Student: The target is a MoaB/Mog domain-containing protein from Actinomycetes: MSPQRTAIVIVASTRAAAGIYEDRSGPIAVDFLRRKGFDCPAARIVPDADIAATVAAAFAEEPSVILTSGGTGLTQDDKTVEAVAPHITRELPGIAVAFWQKGLESVPTAVASRAIAGVNDSTFAMTLPGSTGGVKDGCAVLDKLIVPIVDMLEGVHEH

The starting design is a 65-residue minibinder: RLTREEIKKIMDYVNDKELNKEAKSLLRKLGKQIGIKNVDMVAFMFYEAFSLEDVLDQVEEYLEQ

Predicted structure:
Amino acid sequence: MSPQRTAIVIVASTRAAAGIYEDRSGPIAVDFLRRKGFDCPAARIVPDADIAATVAAAFAEEPSVILTSGGTGLTQDDKTVEAVAPHITRELPGIAVAFWQKGLESVPTAVASRAIAGVNDSTFAMTLPGSTGGVKDGCAVLDKLIVPIVDMLEGVHEH
Amino acid sequence: RLTREEIKKIMDYVNDKELNKEAKSLLRKLGKQIGIKNVDMVAFMFYEAFSLEDVLDQVEEYLEQ
């Protein structure tokens, strides 16, 4: 039996964190990770102002995967990429490219969505937009990649 | 002025990757209403938006300018 693979989904939304509206994007990411075999609790929904502290706490738990949703636009409140980037030691820019290519199937301006994907010694992390369509795009990109990447981080056992 | 229902329809079109003639027409009308001429930048607002309520709040902010 492999070591337990955990995952954390973080949603950056001030209004969802206040209960003003329902988070529909977090459940999509959580369901995706559960289908891939990760023990993934319900999404952590936090205000945009708390994203850096929330991300740091998540990385300190050393889960196999962290996915974020929200905070990827062009305004000063969009801080999620800056929150995740310091915890990445090896960026995987090809994954960001694949994500942007998937978004281009819908909207030419999907490439303006800021994205980072990468690893440290323990964790793969990727930022996703706030919309359900953007989260689905990210999950589609990761569908065949996420388990092999985690295998490599674990030092790959051929059993 | 576009209704809540029309804005919801745009959101569904963008999320479902269905930028057909109706979707583009609604995006153009919304863009004219809020002062954004580029239809693709109006669509980007939906691609980044967390919910319908987020879009409605952004539209209201534009209209208050």
């Amino acid at each position: 039996m492999s070591p337990q693979r955990t995952a954390i989904v973080i949603v950056a939304s001030t209004r969802a964190a206040a209960g003003i509206y329902e988070d529909r994007s977090g459940p999509i990411a959580v369901d995706f990770l559960r289908r891939k075999g990760f023990d993934c609790p319900a999404a952590r929904i936090v205000p945009d102002a708390d994203i850096a502290a929330t991300v740091a706490a998540a990385f300190a738990e050393e889960p196999s995967v962290i996915l974020t949703s929200g905070g990827t636009g062009l305004t000063q409140d969009d801080k999620t990429v800056e929150a995740v980037a310091p915890h990445i030691t090896r960026e995987l820019p090809g994954i960001a490219v694949a994500f942007w290519q998937k978004g281009l199937e819908s909207v030419p301006t999907a490439v303006a969505s800021r994205a980072i994907a990468g690893v440290n010694d323990s964790t793969f992390a990727m930022t996703l937009p706030g919309s359900t369509g953007g989260v689905k795009d990210g999950c589609a990109v990761l569908d065949k990649l996420i388990v092999p990447i985690v295998d490599m981080l674990e030092g790959v056992h051929e059993h | 002025r576009l209704t809540r229902e029309e804005i919801k329809k745009i959101m569904d079109y963008v999320n479902d990757k269905e930028l057909n003639k109706e979707a583009k027409s609604l995006l153009r009308k919304l863009g004219k209403q809020i002062g954004i001429k580029n239809v693709d930048m109006v669509a980007f607002m939906f691609y980044e938006a967390f919910s319908l309520e987020d879009v409605l709040d952004q539209v209201e902010e534009y209209l208050e300018q």

How does it sit on the target?

Tutor: It has no reliable predicted placement. Every structure and change in binding we discuss is computed, not measured.

Student: The first trial is Phe50Asn, in a binder loop with no dependable contacts yet. Before I order it, does it hurt binding?

Tutor: No, predicted binding improves greatly, and this becomes the working design. Asn50 rests against the target's Ser13 and hydrogen bonds to its Asp23 and Gly130 backbone. A small amide probably suits this polar spot better than an aromatic ring.

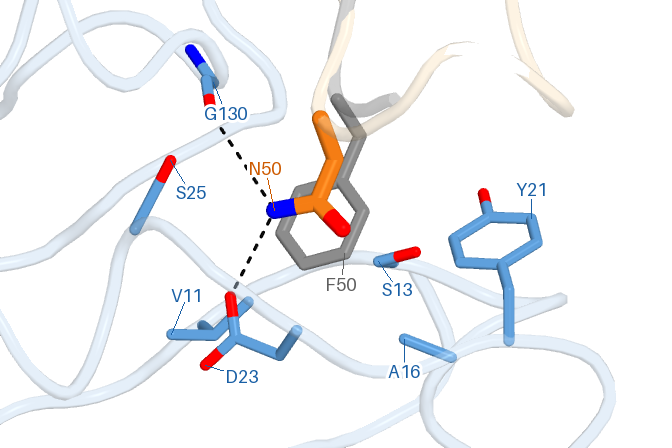
Phe50Asn, with the old side chain gray, the new one orange, and target residues including Ser13, Asp23 and Gly130 blue. Throughout, dashed lines are the polar contacts of just the one model drawn; the description keeps to bonds found in a majority of the models.

Student: In helix 3, Tyr47 lies among the target's Phe99, Val107 and Pro129 and hydrogen bonds to its Asp137, while Glu48 bonds to target Thr72 and Ser113. Should I prioritize Tyr47Phe+Glu48Gly?

Tutor: No, predicted binding falls sharply, and no credible placement remains. Both side chains lose their hydrogen-bonding groups, and glycine may loosen the helix, but the effects can't be separated.

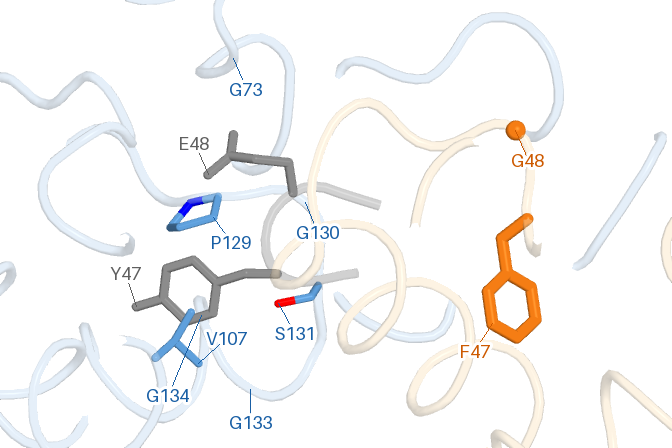
Tyr47Phe+Glu48Gly laid onto the earlier pose, near target Gly73, Val107 and Pro129.

Student: Lys21, in helix 2, has no lasting target contact. What does Lys21Asp do?

Tutor: Nothing notable in the prediction, so Lys21 stays. Binder Asp40 gains contact with target Thr109, but Asp21 remains off the interface, which may be why reversing the charge matters little.

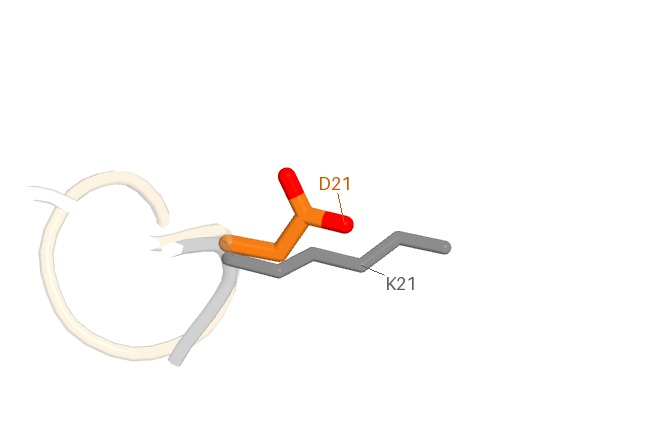
Lys21Asp, with no target residue close enough to draw.

Student: Phe44 in helix 3 touches target Leu74, Thr109, Ala112 and Ser113, and Asp54 in helix 4 hydrogen bonds to target Tyr21. Does Phe44Leu+Asp54Glu hurt?

Tutor: No, it is predicted to help, and both carry forward. Leu44 still meets the target's Thr109 and Ala112, while Glu54 adds a hydrogen bond to its Ser13. Leucine may fit more easily, or glutamate's reach may help; neither earns the credit alone.

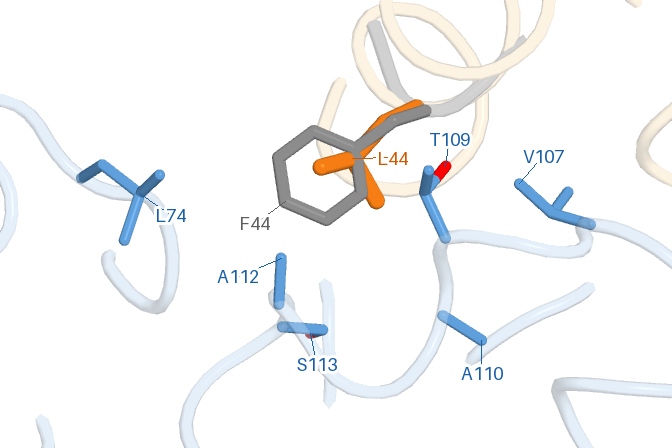
Phe44Leu beside target Leu74, Thr109, Ala112 and Ser113.

Student: Loop residue Ser51 touches and hydrogen bonds to target Tyr21. Should Ser51Gly be a priority?

Tutor: Yes, modelled binding rises, and it joins the working design. Gly51 only grazes that tyrosine, and hydrogen bonds from Asn50 to target Gly130 and from Glu54 to target Tyr21 disappear. The contacts don't explain the gain; perhaps glycine lets the loop turn more comfortably.

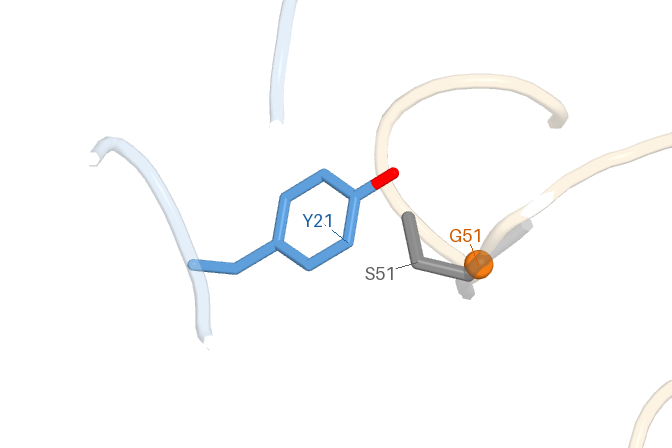
Ser51Gly next to target Tyr21.

Student: Lys24, in helix 2, makes no consistent contact. What does Lys24Tyr do?

Tutor: It strengthens predicted binding and is kept. Tyr24 just brushes target Pro108. Meanwhile, binder Lys17 gains a hydrogen bond to the target's Ser106, leaving both its like-charged Lys102 and a salt bridge with its Glu105. The benefit may be indirect.

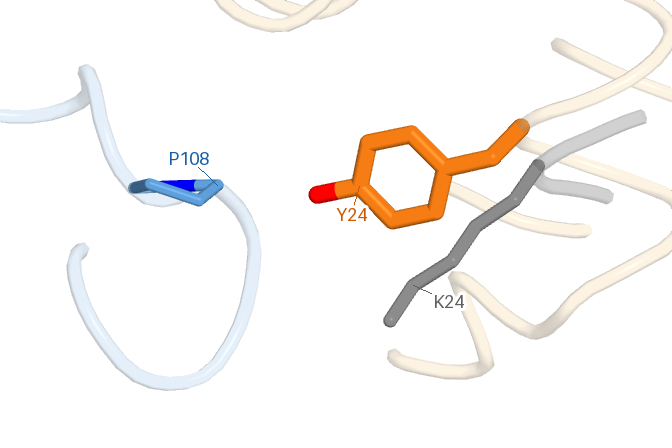
Lys24Tyr near target Pro108.

Student: Ala43, in helix 3, scarcely reaches target Val107. Would ordering Ala43Ile cost me binding?

Tutor: No, it is predicted to be essentially neutral, and Ala43 stays. Ile43 settles against that valine, and binder Glu53 meets target Ile20, but the extra contact brings no evident advantage.

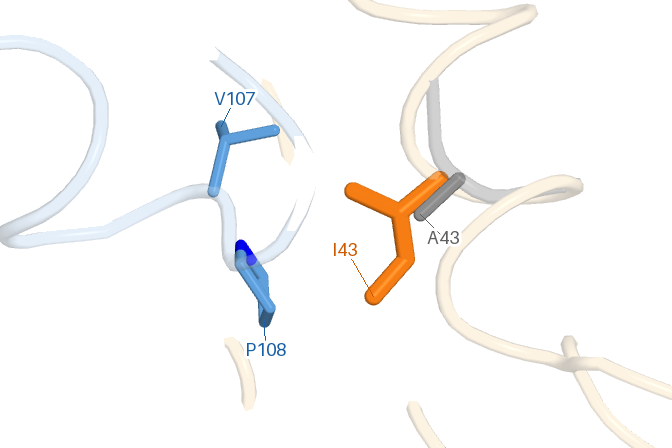
Ala43Ile beside target Val107 and Pro108.

Student: Leu44 rests on target Thr109 and Ala112. Is Leu44Asp worth prioritizing?

Tutor: No, expected binding drops steeply, and the binder has no clear placement. Leucine and phenylalanine both cover this patch, so the likely problem is burying a charge against largely nonpolar surface.

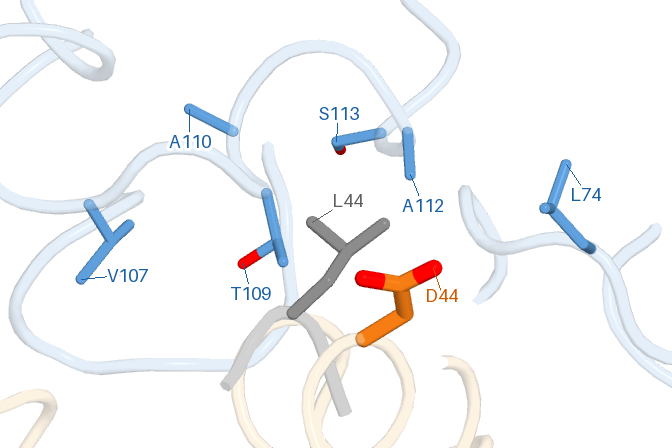
Leu44Asp near target Leu74, Thr109 and Ala112.

Student: Asn50 now touches the target's Ser13 and hydrogen bonds to its Tyr21 and Asp23. What does Asn50Asp do?

Tutor: It weakens predicted binding. Asp50 lies against target Asp23 and Gly130 without those hydrogen bonds, and Glu54 loses contact with target Arg15. The shape is similar, but a donor has become a negative charge beside another, probably causing repulsion.

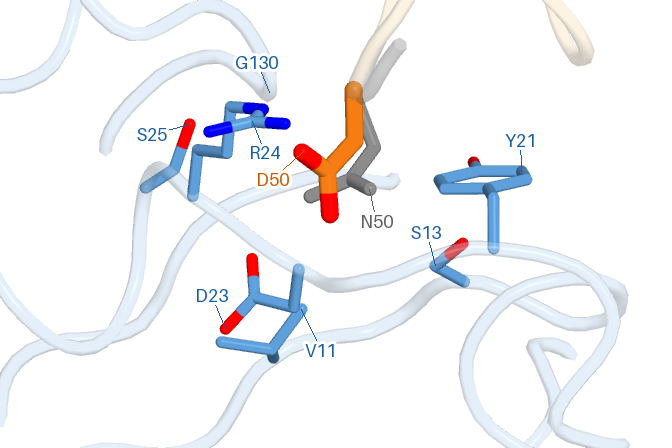
Asn50Asp among target Ser13, Tyr21, Asp23 and Gly130.

Student: Starting from the same asparagine and its hydrogen bonds, does Asn50Glu hurt?

Tutor: Yes, modelled binding suffers. Glu50 hydrogen bonds to the target's Ser13, but not its Tyr21 or Asp23, and binder Glu54 loses its own bond to that serine. Both acids fall short, suggesting that this site prefers a neutral donor.

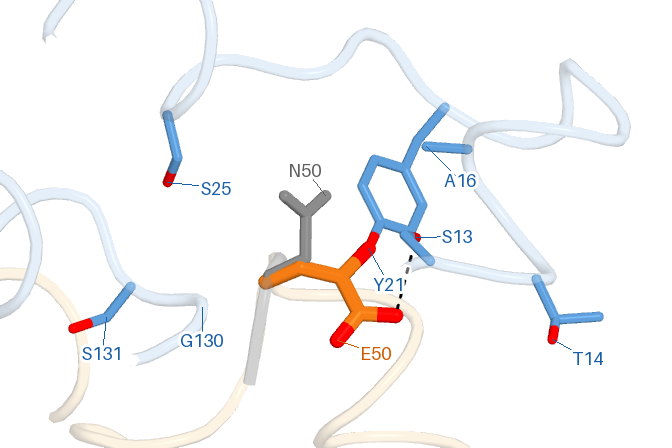
Asn50Glu near target Ser13, Tyr21 and Gly130.

Student: Glu48 fits against target Thr72, Gly73 and Ser113, hydrogen bonding to the threonine and serine. Should I favor Glu48Ser?

Tutor: No, predicted binding falls a long way. Ser48 retains only the backbone hydrogen bond with target Gly130. It seems too short to reach glutamate's other partners.

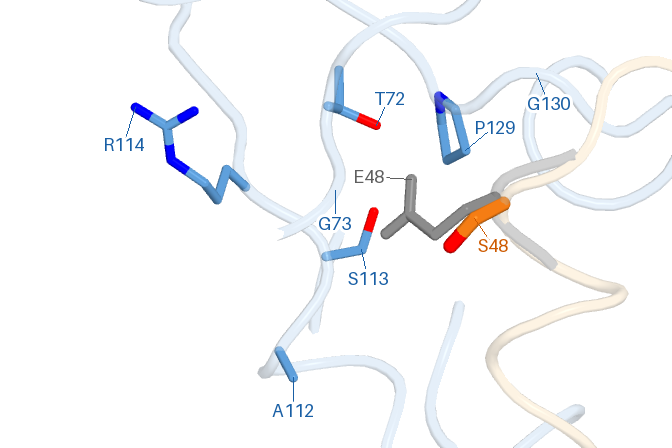
Glu48Ser with target Thr72, Gly73, Ser113 and Gly130.

Student: Met41, in helix 3, leans on target Thr109. What does Met41Ser do?

Tutor: It greatly weakens computed binding. Ser41 hardly reaches the threonine, Leu44 loses target Ala112, and Glu48 no longer nestles against target Thr72. Methionine's bulk may help seat this whole face of the helix.

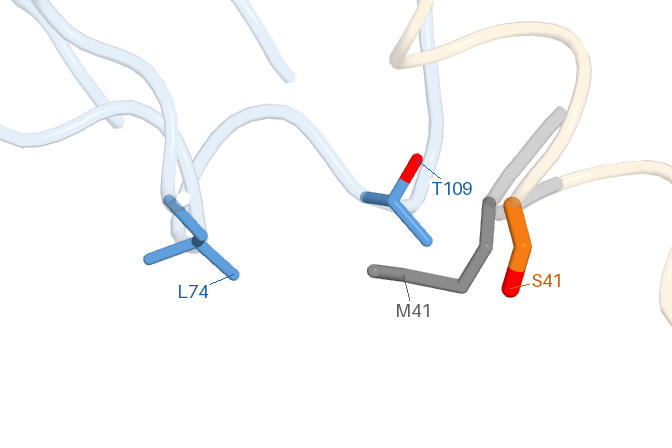
Met41Ser beside target Leu74 and Thr109.

Student: Asn15, in helix 1, hydrogen bonds to the target's Thr132 and Gly133 backbone. Before Asn15Gln goes on my order sheet, does it hurt?

Tutor: Yes, predicted binding declines. Gln15 keeps the bond to target Thr132 and touches target Ser131, but loses the backbone bond. Binder Lys17 also gives up its bond to target Ser106 and nears the target's positive Lys102. The extra methylene probably misaligns the amide.

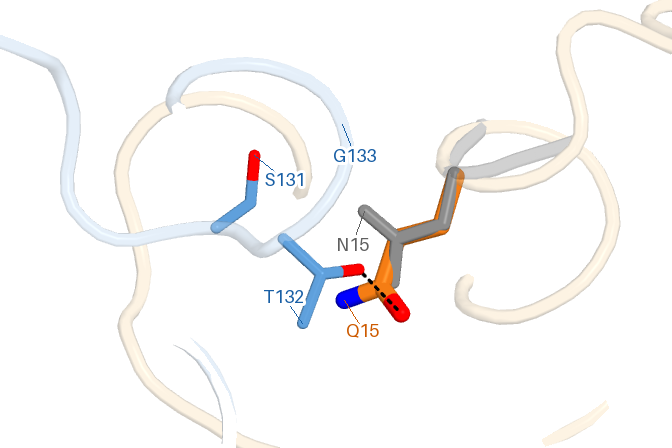
Asn15Gln by target Ser131, Thr132 and Gly133.

Student: Glu54 hydrogen bonds to the target's Ser13 and lies against its Arg15. Should I prioritize Glu54Pro?

Tutor: There is no particular reason to; expected binding is about the same, so Glu54 stays. Pro54 touches target Arg15 and Tyr21, while Asn50 gains a backbone bond to that tyrosine and contact with target Gly130. These may offset the lost hydrogen bond.

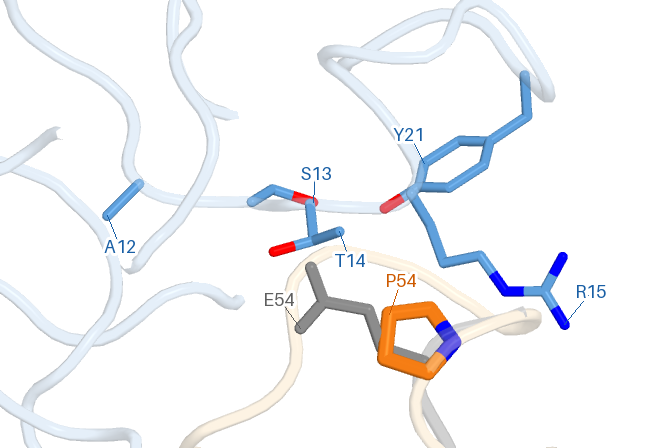
Glu54Pro near target Ser13, Arg15 and Tyr21.

Student: Leu44 covers target Thr109 and Ala112, and Asn50 bonds to target Tyr21 and Asp23. What does Leu44Phe+Asn50Ile do?

Tutor: It severely weakens predicted binding, leaving no trustworthy placement. Phe44 is tolerated earlier alongside Asn50, so suspicion falls on isoleucine's nonpolar side chain, though this trial doesn't isolate it.

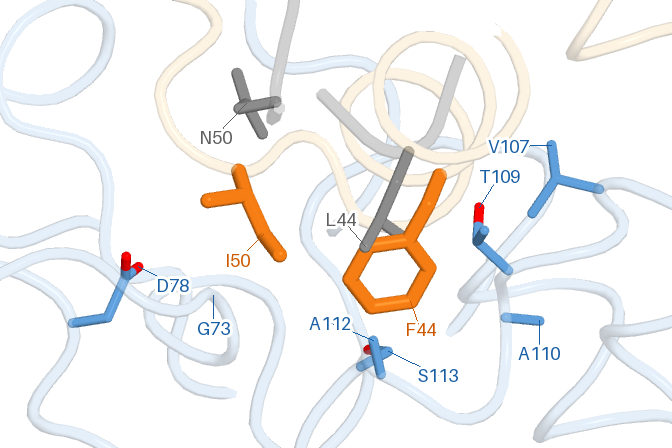
Leu44Phe+Asn50Ile laid onto the earlier pose, with target Thr109, Ala112 and Ser113.

Student: Loop residue Lys17 hydrogen bonds to the target's Ser106 and forms a salt bridge with its Asp137. Does Lys17Gly hurt?

Tutor: No, modelled binding holds steady, though Lys17 is retained. Gly17 merely skims target Glu105 and Ser106. Lysine's partners shift between designs, so its interactions may be too loose to contribute much.

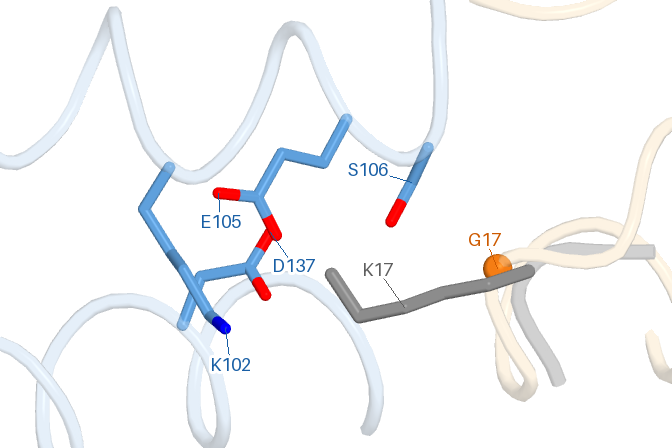
Lys17Gly with target Lys102, Glu105, Ser106 and Asp137.

Student: The backbone of Gly51 now hydrogen bonds to target Tyr21. Should Gly51Trp move up my list?

Tutor: No, predicted binding falls. Trp51 lies against target Tyr21 and Arg24, but Asn50 loses its bond to that tyrosine and its contact with target Ser13, and Glu54 leaves target Arg15. The large ring apparently unsettles its neighbors.

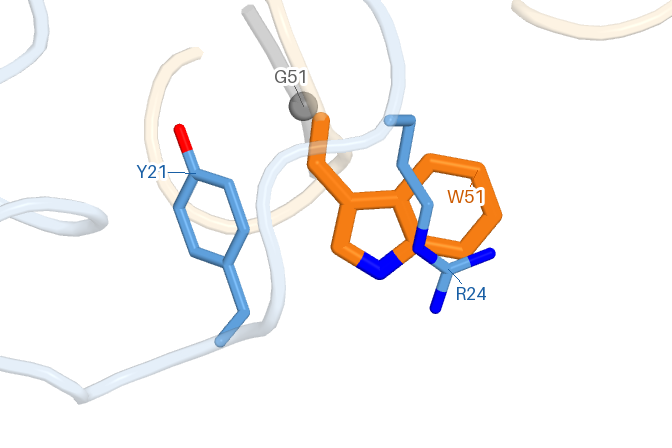
Gly51Trp beside target Tyr21 and Arg24.

Student: Back to Glu48 and its bonds to target Thr72 and Ser113. What does Glu48Gln do?

Tutor: It weakens predicted binding, though less than serine does. Gln48 keeps both hydrogen-bond partners but loses the close fit against target Thr72 and Gly73. Length seems to supply part of what is needed, and the carboxylate the rest.

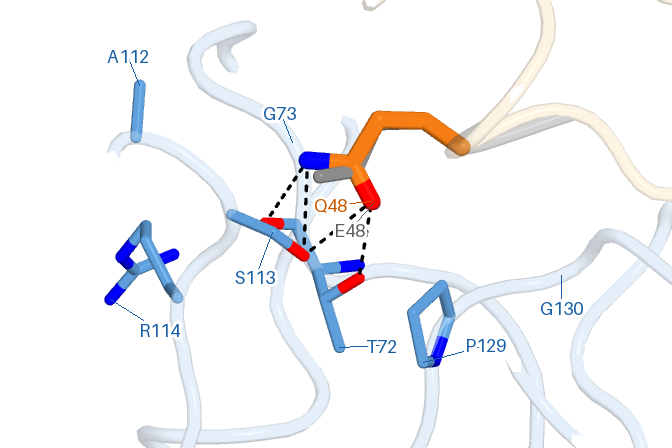
Glu48Gln among target Thr72, Gly73, Ser113 and Gly130.

Student: Glu48 also has its backbone bond with target Gly130, and Asn50 bonds to target Tyr21 and Asp23. Would Glu48Pro+Asn50Asp hurt?

Tutor: Yes, computed binding suffers badly, and no settled placement emerges. Asp50 is unfavorable alone, and proline probably adds to the damage by removing the carboxylate and straining the helix.

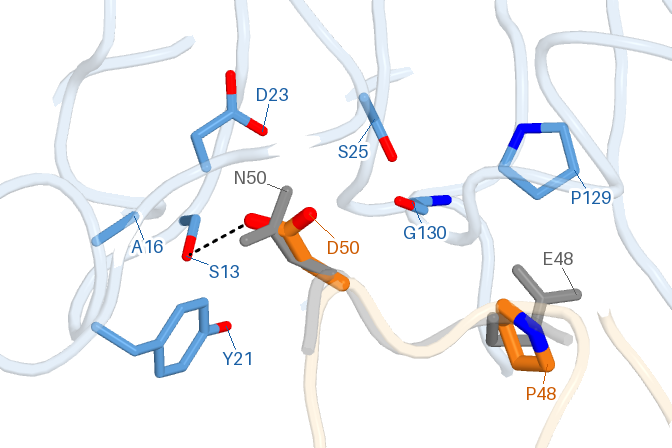
Glu48Pro+Asn50Asp laid onto the earlier pose, near target Tyr21, Asp23 and Gly130.

Student: Which design comes out best overall?

Tutor: The working design with Lys24Tyr+Phe44Leu+Phe50Asn+Ser51Gly+Asp54Glu: RLTREEIKKIMDYVNDKELNKEAYSLLRKLGKQIGIKNVDMVALMFYEANGLEEVLDQVEEYLEQ

It is predicted to bind far better than the start, with a confidently modelled interface.

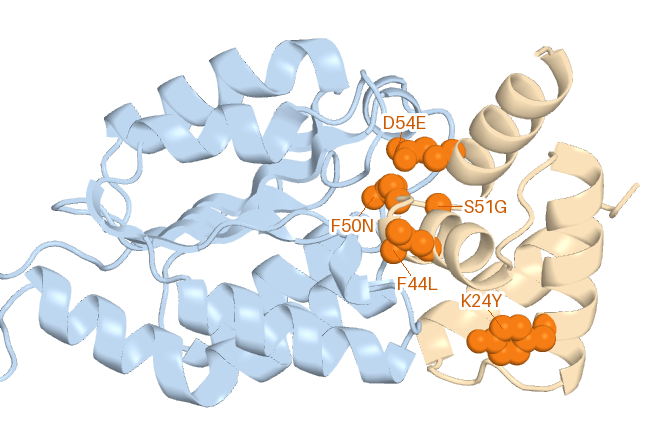
The whole final complex, with the target pale blue, the binder pale orange and side chains that differ from the start as orange spheres.

Student: So what does this target want from a binder?

Tutor: The predictions favor an interface built on helix 3 and the following loop. They prefer sizeable nonpolar side chains, Met41 and Leu44, around target Thr109; glutamate at binder position 48, reaching target Thr72 and Ser113; and asparagine at 50, beside target Tyr21 and Asp23, followed by glycine. Binder Tyr47 makes broad contact, though no trial tests it alone. Outside that core, they favor the short amide of Asn15 by target Thr132 and Gly133, and, for less clear reasons, binder Tyr24.

Binder positions 17, 21, 43 and 54 tolerate the replacements tried. The predictions argue against an acid at 44 or 50, a small polar residue at 41, shortening or neutralizing 48, lengthening 15, and a bulky ring at 51.